Student: The target is the sporulation protein YabP from Eubacteriales: MEEKVKKPHSLQLENRNGLKMTGVTDVEAFDEECVTVYTDYGCLSISGSALHIDELNIKNGVLQISGEVSALVYSSKKSKEKGFLKRVFGA

The starting nanobody is: EVQLVESGGGLVQAGESLRLSCAASGSLDNLLYIGWYRQPPGKQREGVAAIRASGKPNYAESVKGRFAISKANAKNTVYLQMNSLRPEDTAVYYCKVEKTKASYWGQGTQVTVSS

The predicted pose of the binder on its target:
């Protein structure tokens, strides 16, 4: 049985005003106060103010966020489609 | 900038199938998802199916098990296979590309399902 290789994940936060990430596998939801993303190492909730996604490339796993970051929290997975489903289907 | 052209709509009998196509031209950088929406006569536009940049599909509850979304990356074309069609599926169907900072819509294609 072949072991799946987890996609390497890193993040770099400069002056709490700019976050660069690798190993992002999907984006669940975002607004100016919260960005929720998935990695092979868990679901990451990014809290802050004036958050904007400046670059997203899921193929390369790259995500760049501007804005002031106040919290970075990894959590056990909840329903990972709930925010996306609400955005697309309204429910 | 992205341009979207839908095709494949038409008039069919209940229980029949149709396949919609959405050809996307332009850059798909910063892509979140490509989706199909529909507007039934006299009703608000509603989401039908979406395929994320990761390739993962999602569906409205009313179409699960009957509709399938797929993407042909070599052609930048997204398909909606609609099986077991019902009169309530009658609508104008729109393709949407959602990027991190912008949304793009097609002109729509009419699907009419008669009993």
């Amino acid at each position: 049985m072949e072991e799946k290789v987890k996609k390497p994940h890193s993040l770099q936060l400069e002056n709490r005003n700019g976050l660069k990430m690798t190993g992002v596998t999907d984006v669940e939801a975002f607004d100016e106060e919260c960005v929720t993303v998935y990695t092979d190492y868990g679901c990451l909730s990014i809290s802050g103010s004036a958050l904007h996604i400046d670059e997203l490339n899921i193929k390369n796993g790259v995500l760049q966020i501007s804005g002031e970051v106040s919290a970075l929290v990894y959590s056990s997975k909840k329903s990972k489609e709930k925010g996306f489903l609400k955005r697309v289907f309204g429910a | 900038e992205v341009q979207l052209v839908e095709s494949g709509g038409g008039l069919v009998q209940a229980g029949e199938s149709l396949r919609l196509s959405c050809a996307a031209s332009g850059s798909l950088d910063n892509l979140l998802y490509i989706g199909w929406y529909r507007q039934p006569p006299g009703k608000q536009r509603e989401g039908v199916a979406a395929i994320r940049a990761s390739g993962k599909p999602n569906y409205a509850e009313s179409v699960k098990g009957r509709f399938a979304i797929s993407k042909a990356n070599a052609k930048n074309t997204v398909y909606l296979q609609m099986n077991s069609l019902r009169p309530e599926d009658t609508a104008v169907y729109y393709c949407k590309v959602e990027k991190t900072k912008a949304s793009y819509w097609g002109q729509g294609t009419q699907v009419t399902v008669s009993s």

Tutor: All the structures and outcomes here are computed by a model, and none has been tested experimentally.

Student: Numbering each chain sequentially, the first step is N30G, in the binder's CDR1. What happens?

Tutor: It is far inferior to the start by the score. N30 hydrogen-bonds to the backbone of target L56, and with glycine the model cannot place the binder reliably. Losing the side chain and loosening the loop may both contribute.

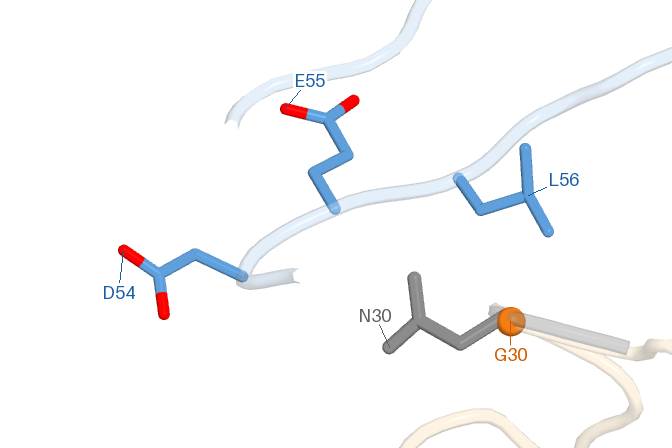
N30G overlaid on the earlier pose near target D54, E55 and L56, with the old side chain gray, the new orange and target residues blue. The close-ups each come from a single predicted structure, whose polar contacts are dashed; the text counts only contacts that most of the models share.

Student: What about N58A, in CDR2?

Tutor: The score is essentially level, so the start remains the running best. Alanine gives up a hydrogen bond to target E81 and contact with L85, but still touches F84 and F89. Binder Y37 gains a hydrogen bond to the backbone of target V88, which may compensate.

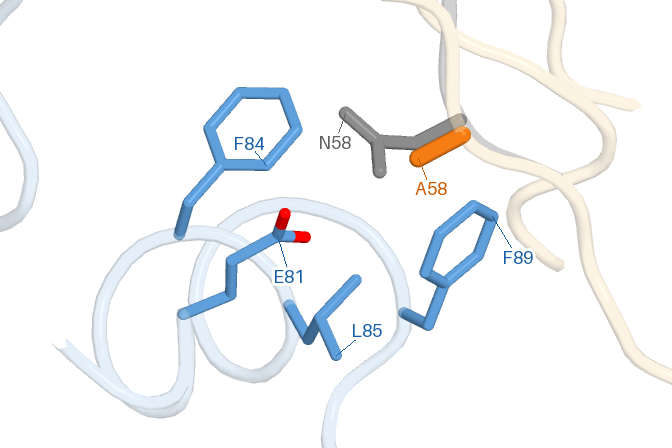
N58A with target E81, F84, L85 and F89.

Student: And Y33D, in CDR1?

Tutor: That is computed to be strongly unfavorable. Y33 rests against F84 and V88 on a target helix, and aspartate leaves no dependable pose. A short, charged side chain probably suits that greasy surface poorly.

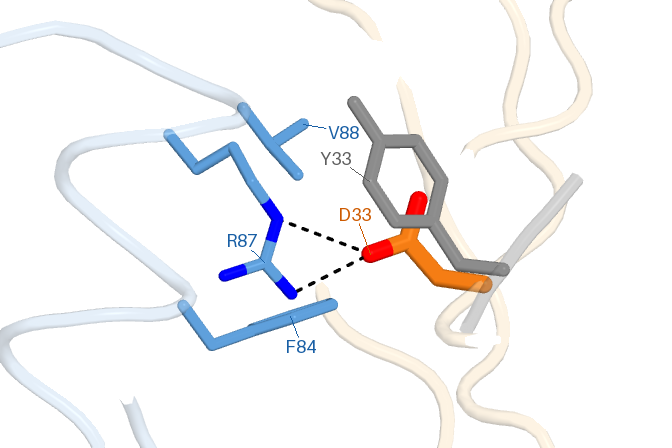
Y33D with target F84, R87 and V88.

Student: How does Y33I+S54Y do?

Tutor: By the score it is far inferior, and the binder's placement becomes uncertain. Isoleucine keeps position 33 hydrophobic but lacks the ring, while tyrosine replaces a small CDR2 serine that hydrogen-bonds to target D26. Either edit could be responsible.

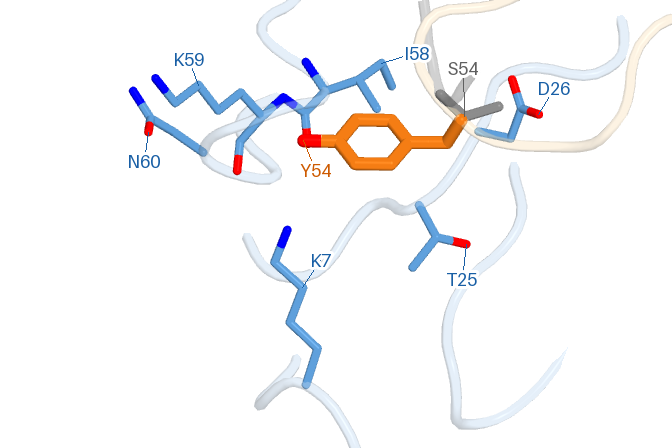
S54Y overlaid on the earlier pose near target T25, D26 and I58.

Student: Next comes R52M+N58H, both in CDR2.

Tutor: The pair is computed to be unfavorable. Methionine keeps contact with target F84 but loses arginine's salt bridges to D26 and E28. Histidine still hydrogen-bonds to target E81, though it no longer reaches L85. Other contacts shift, and binder N30 loses its backbone-to-backbone bond with target L56. The missing charge is a plausible cause, but this step does not isolate it.

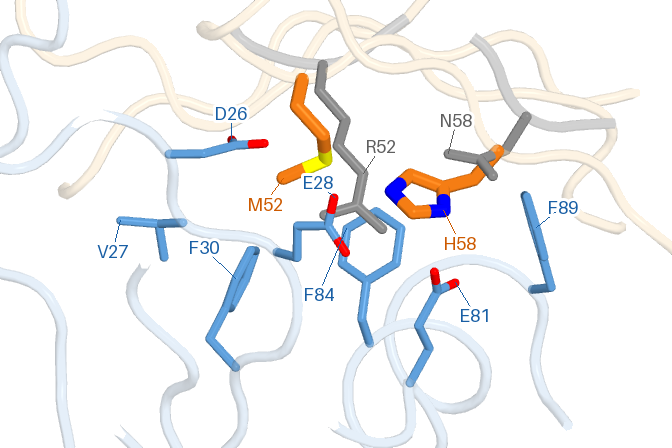
R52M+N58H with target D26, E28, E81, F84 and F89.

Student: What does L32V+Y59F give?

Tutor: It is far superior by the score and becomes the running best. The contacts do not explain why. In CDR1, leucine touches target V27, F30 and L56, whereas valine keeps only F30. In CDR2, position 59 just grazes target F89 with either ring. Neither edit can be credited alone, and both carry forward.

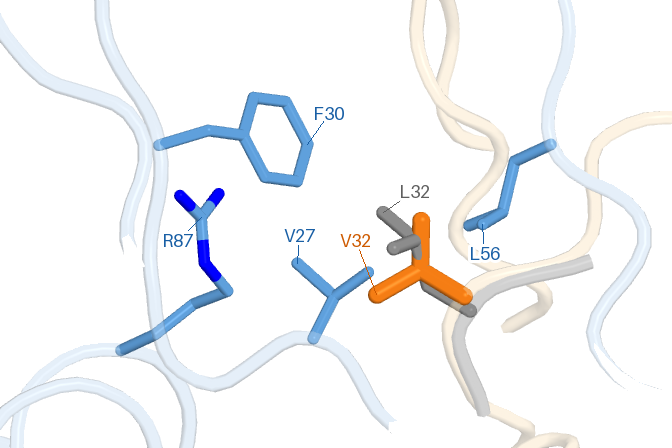
L32V with target V27, F30 and L56.

Student: Then F59M, on that new design?

Tutor: The score hardly moves, and F59 stays. Methionine, like phenylalanine, only brushes target F89, which suggests that this peripheral position does not need a ring.

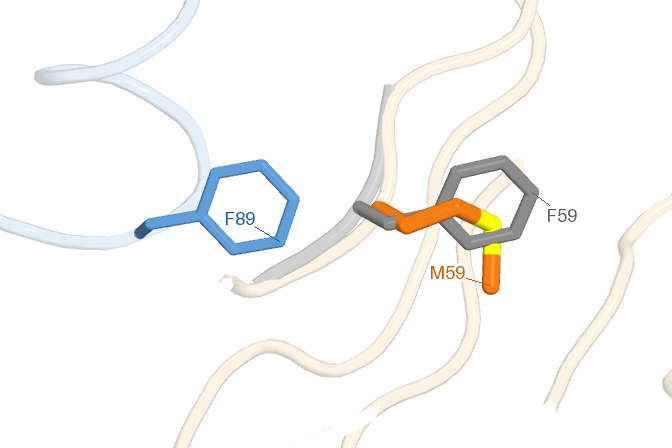
F59M with target F89.

Student: What about V32P?

Tutor: It is computed to be highly unfavorable. Valine sits against target F30, and proline yields no trustworthy pose. Proline restricts the backbone and removes its amide hydrogen, so it may distort CDR1.

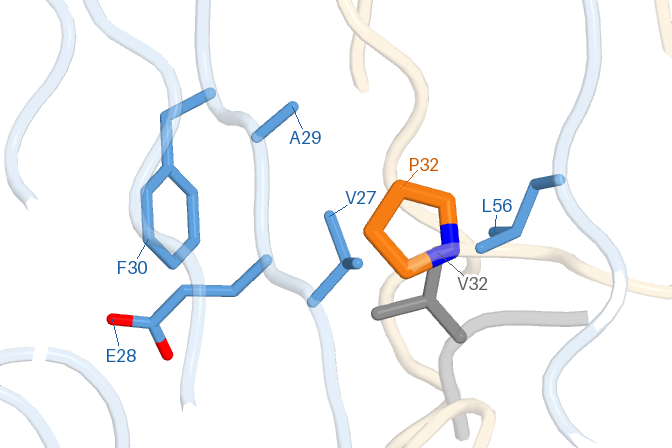
V32P with target V27, F30 and L56.

Student: And A53Y, in CDR2?

Tutor: The score rates it far inferior. Tyrosine keeps alanine's contact with target I58 and adds K59, while binder R52 gains contacts with target D26 and the V27 backbone. Those additions do not account for the drop, though a large ring may be awkward to accommodate here.

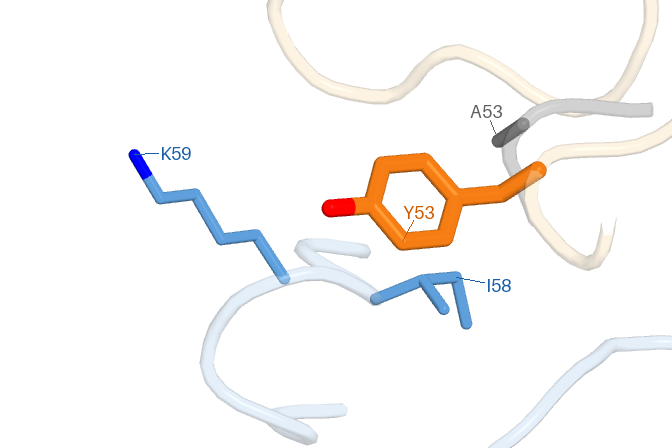
A53Y with target I58 and K59.

Student: How does V32F fare?

Tutor: It is superior by the score, and the running best now carries F32 and F59. Where valine touches only target F30, phenylalanine reaches V27, F30, F84 and R87. The ring apparently helps by spanning the target's strand and helix, covering hydrophobic surface on both.

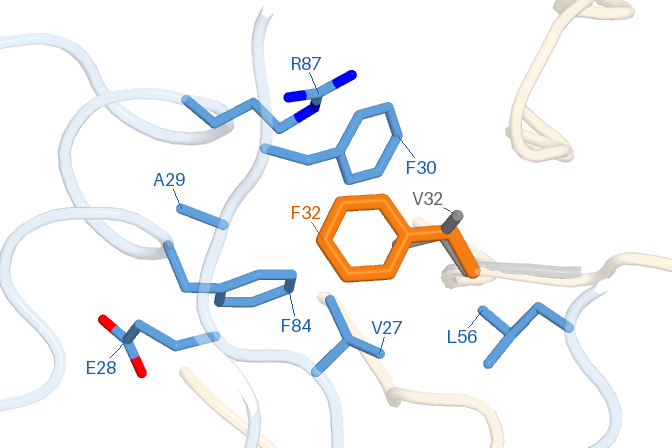
V32F with target V27, F30, F84 and R87.

Student: What happens with R52L?

Tutor: This edit is computed to be very unfavorable. In the running best, R52 forms salt bridges with target D26, E28 and E81, hydrogen-bonds to the V27 backbone and lies against F84. Leucine can supply none of the polar interactions, and no reliable pose emerges. That points to a need for a long, positive side chain at this acidic cluster.

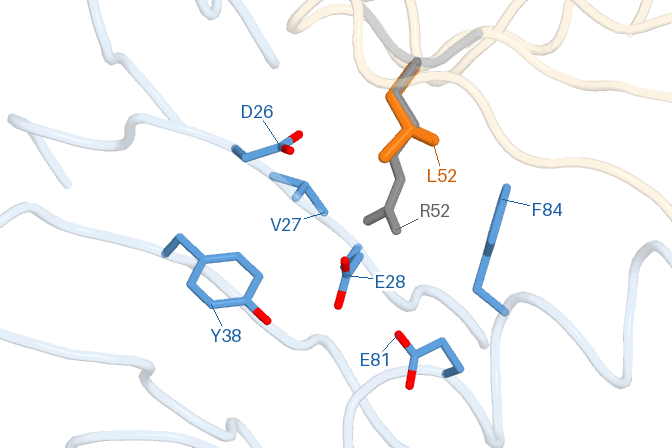
R52L with target D26, V27, E28, E81 and F84.

Student: And S54D+N58T?

Tutor: They are far inferior by the score, with no convincing placement. Aspartate puts a negative charge where serine hydrogen-bonds to target D26, so repulsion is plausible. Threonine replaces the asparagine that meets target E81, F84, L85 and F89. Alanine's earlier tolerance at 58 makes S54D the likelier cause, but branched threonine could behave differently.

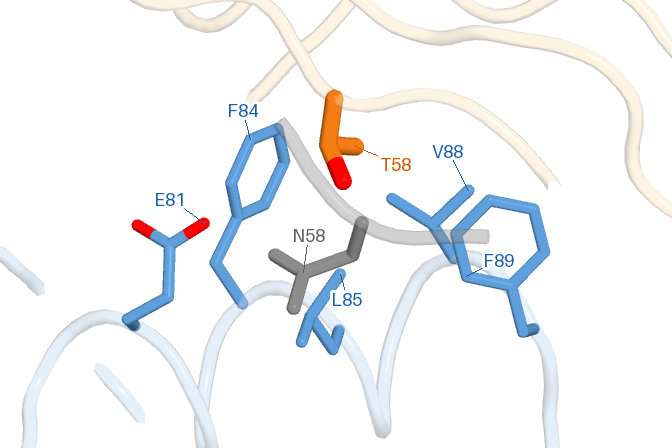
N58T with target E81, F84, L85 and F89.

Student: What about A50F+R52I, both in CDR2?

Tutor: The combination is computed to be strongly unfavorable, and the model finds no credible pose. A50 lies against target F84 and V88, where a ring might crowd the helix. Isoleucine also removes the charge of R52, which could be enough by itself, so the effect of A50F is unresolved.

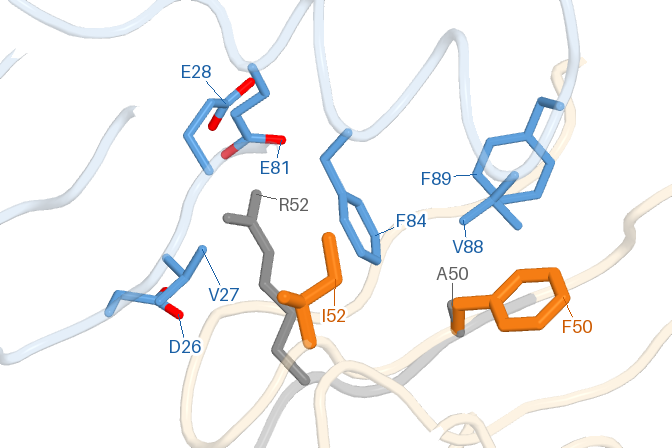
A50F+R52I overlaid on the earlier pose near target D26, E28, E81, F84 and V88.

Student: How about N30I+A53F?

Tutor: By the score, that is far inferior. Isoleucine loses asparagine's hydrogen bond to the target L56 backbone and only skims I53 and L56. The new phenylalanine touches target L56 as well as I58. Meanwhile binder F32 loses target F84 and R87, and binder R52 loses its salt bridge to D26. The fit seems to shift, and both positions have fared badly with single edits too.

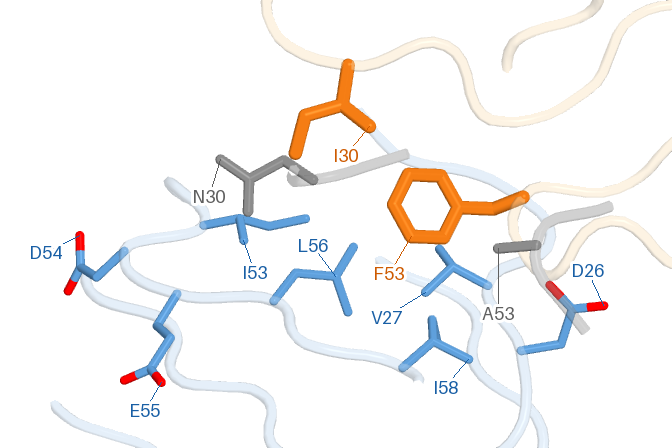
N30I+A53F with target I53, L56 and I58.

Student: And R52L+T100V?

Tutor: It is computed to be highly unfavorable, again without a reliable pose. T100, in CDR3, contacts target I53 and L56 and hydrogen-bonds to the I53 backbone. Valine has a similar shape but no hydroxyl. Since R52L alone already undoes the pose, this says little about T100V.

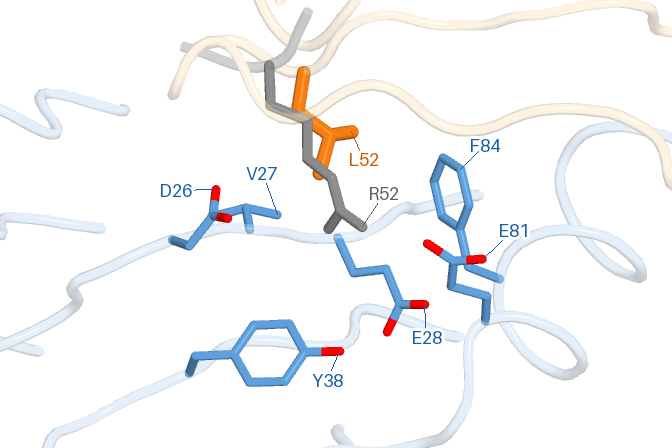
R52L with target D26, E28, E81 and F84.

Student: What does F32D do?

Tutor: It is far inferior by the score. The ring that meets target V27, F30, F84 and R87 becomes a small carboxylate, and the placement is no longer dependable. Burying a charge among those mostly hydrophobic side chains is probably costly, even with R87 nearby.

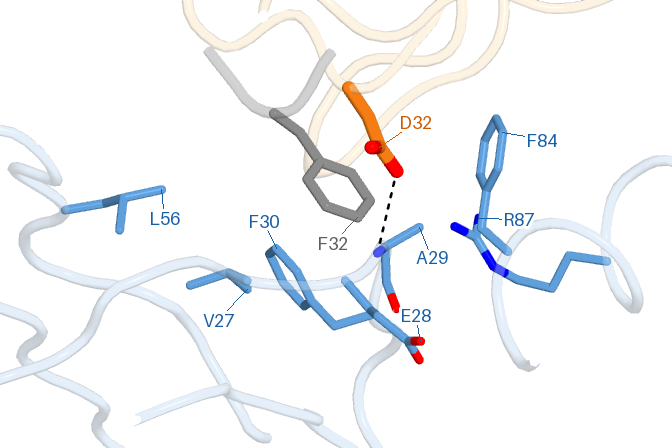
F32D with target V27, F30, F84 and R87.

Student: Which design is best overall?

Tutor: The one from the V32F step, which differs from the start by L32F+Y59F. It is far superior to the start by the score, and its interface is predicted with confidence.

Its sequence is: EVQLVESGGGLVQAGESLRLSCAASGSLDNLFYIGWYRQPPGKQREGVAAIRASGKPNFAESVKGRFAISKANAKNTVYLQMNSLRPEDTAVYYCKVEKTKASYWGQGTQVTVSS

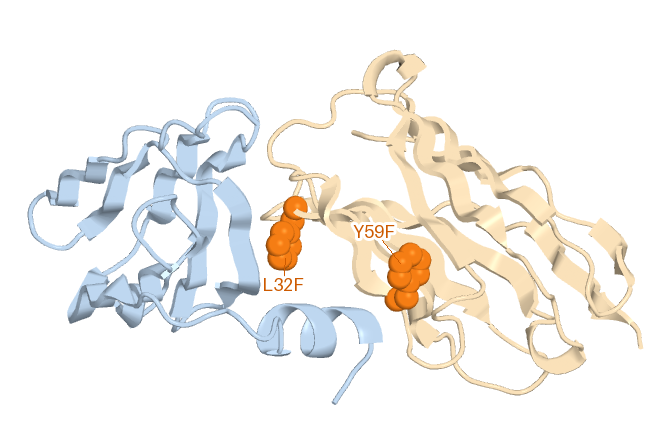
The final complex, with the target pale blue, the binder pale orange and the side chains changed by L32F+Y59F as orange spheres.

Student: So what does this target want from a binder?

Tutor: The predictions favor hydrophobic cover for target V27, F30, F84 and V88, with phenylalanine at binder position 32 and tyrosine at 33. They favor arginine at 52, facing the acidic D26, E28 and E81, and asparagine at 30, bonding to the target L56 backbone. Alanine is preferred to a ring at 53.

Binder A50, S54 and T100 are sensible to keep, although they change only in paired edits. The binder's K56, E98 and K101 form salt bridges with target E81, R87 and D54 respectively, but are never varied. There is some freedom at binder 58, which tolerates alanine, and at 59, which tolerates methionine.

The predictions argue against aspartate at binder 32 or 33, proline at 32, glycine at 30, bulk at 53 and hydrophobic replacements for R52. Extra contacts alone do not make a design better by the score.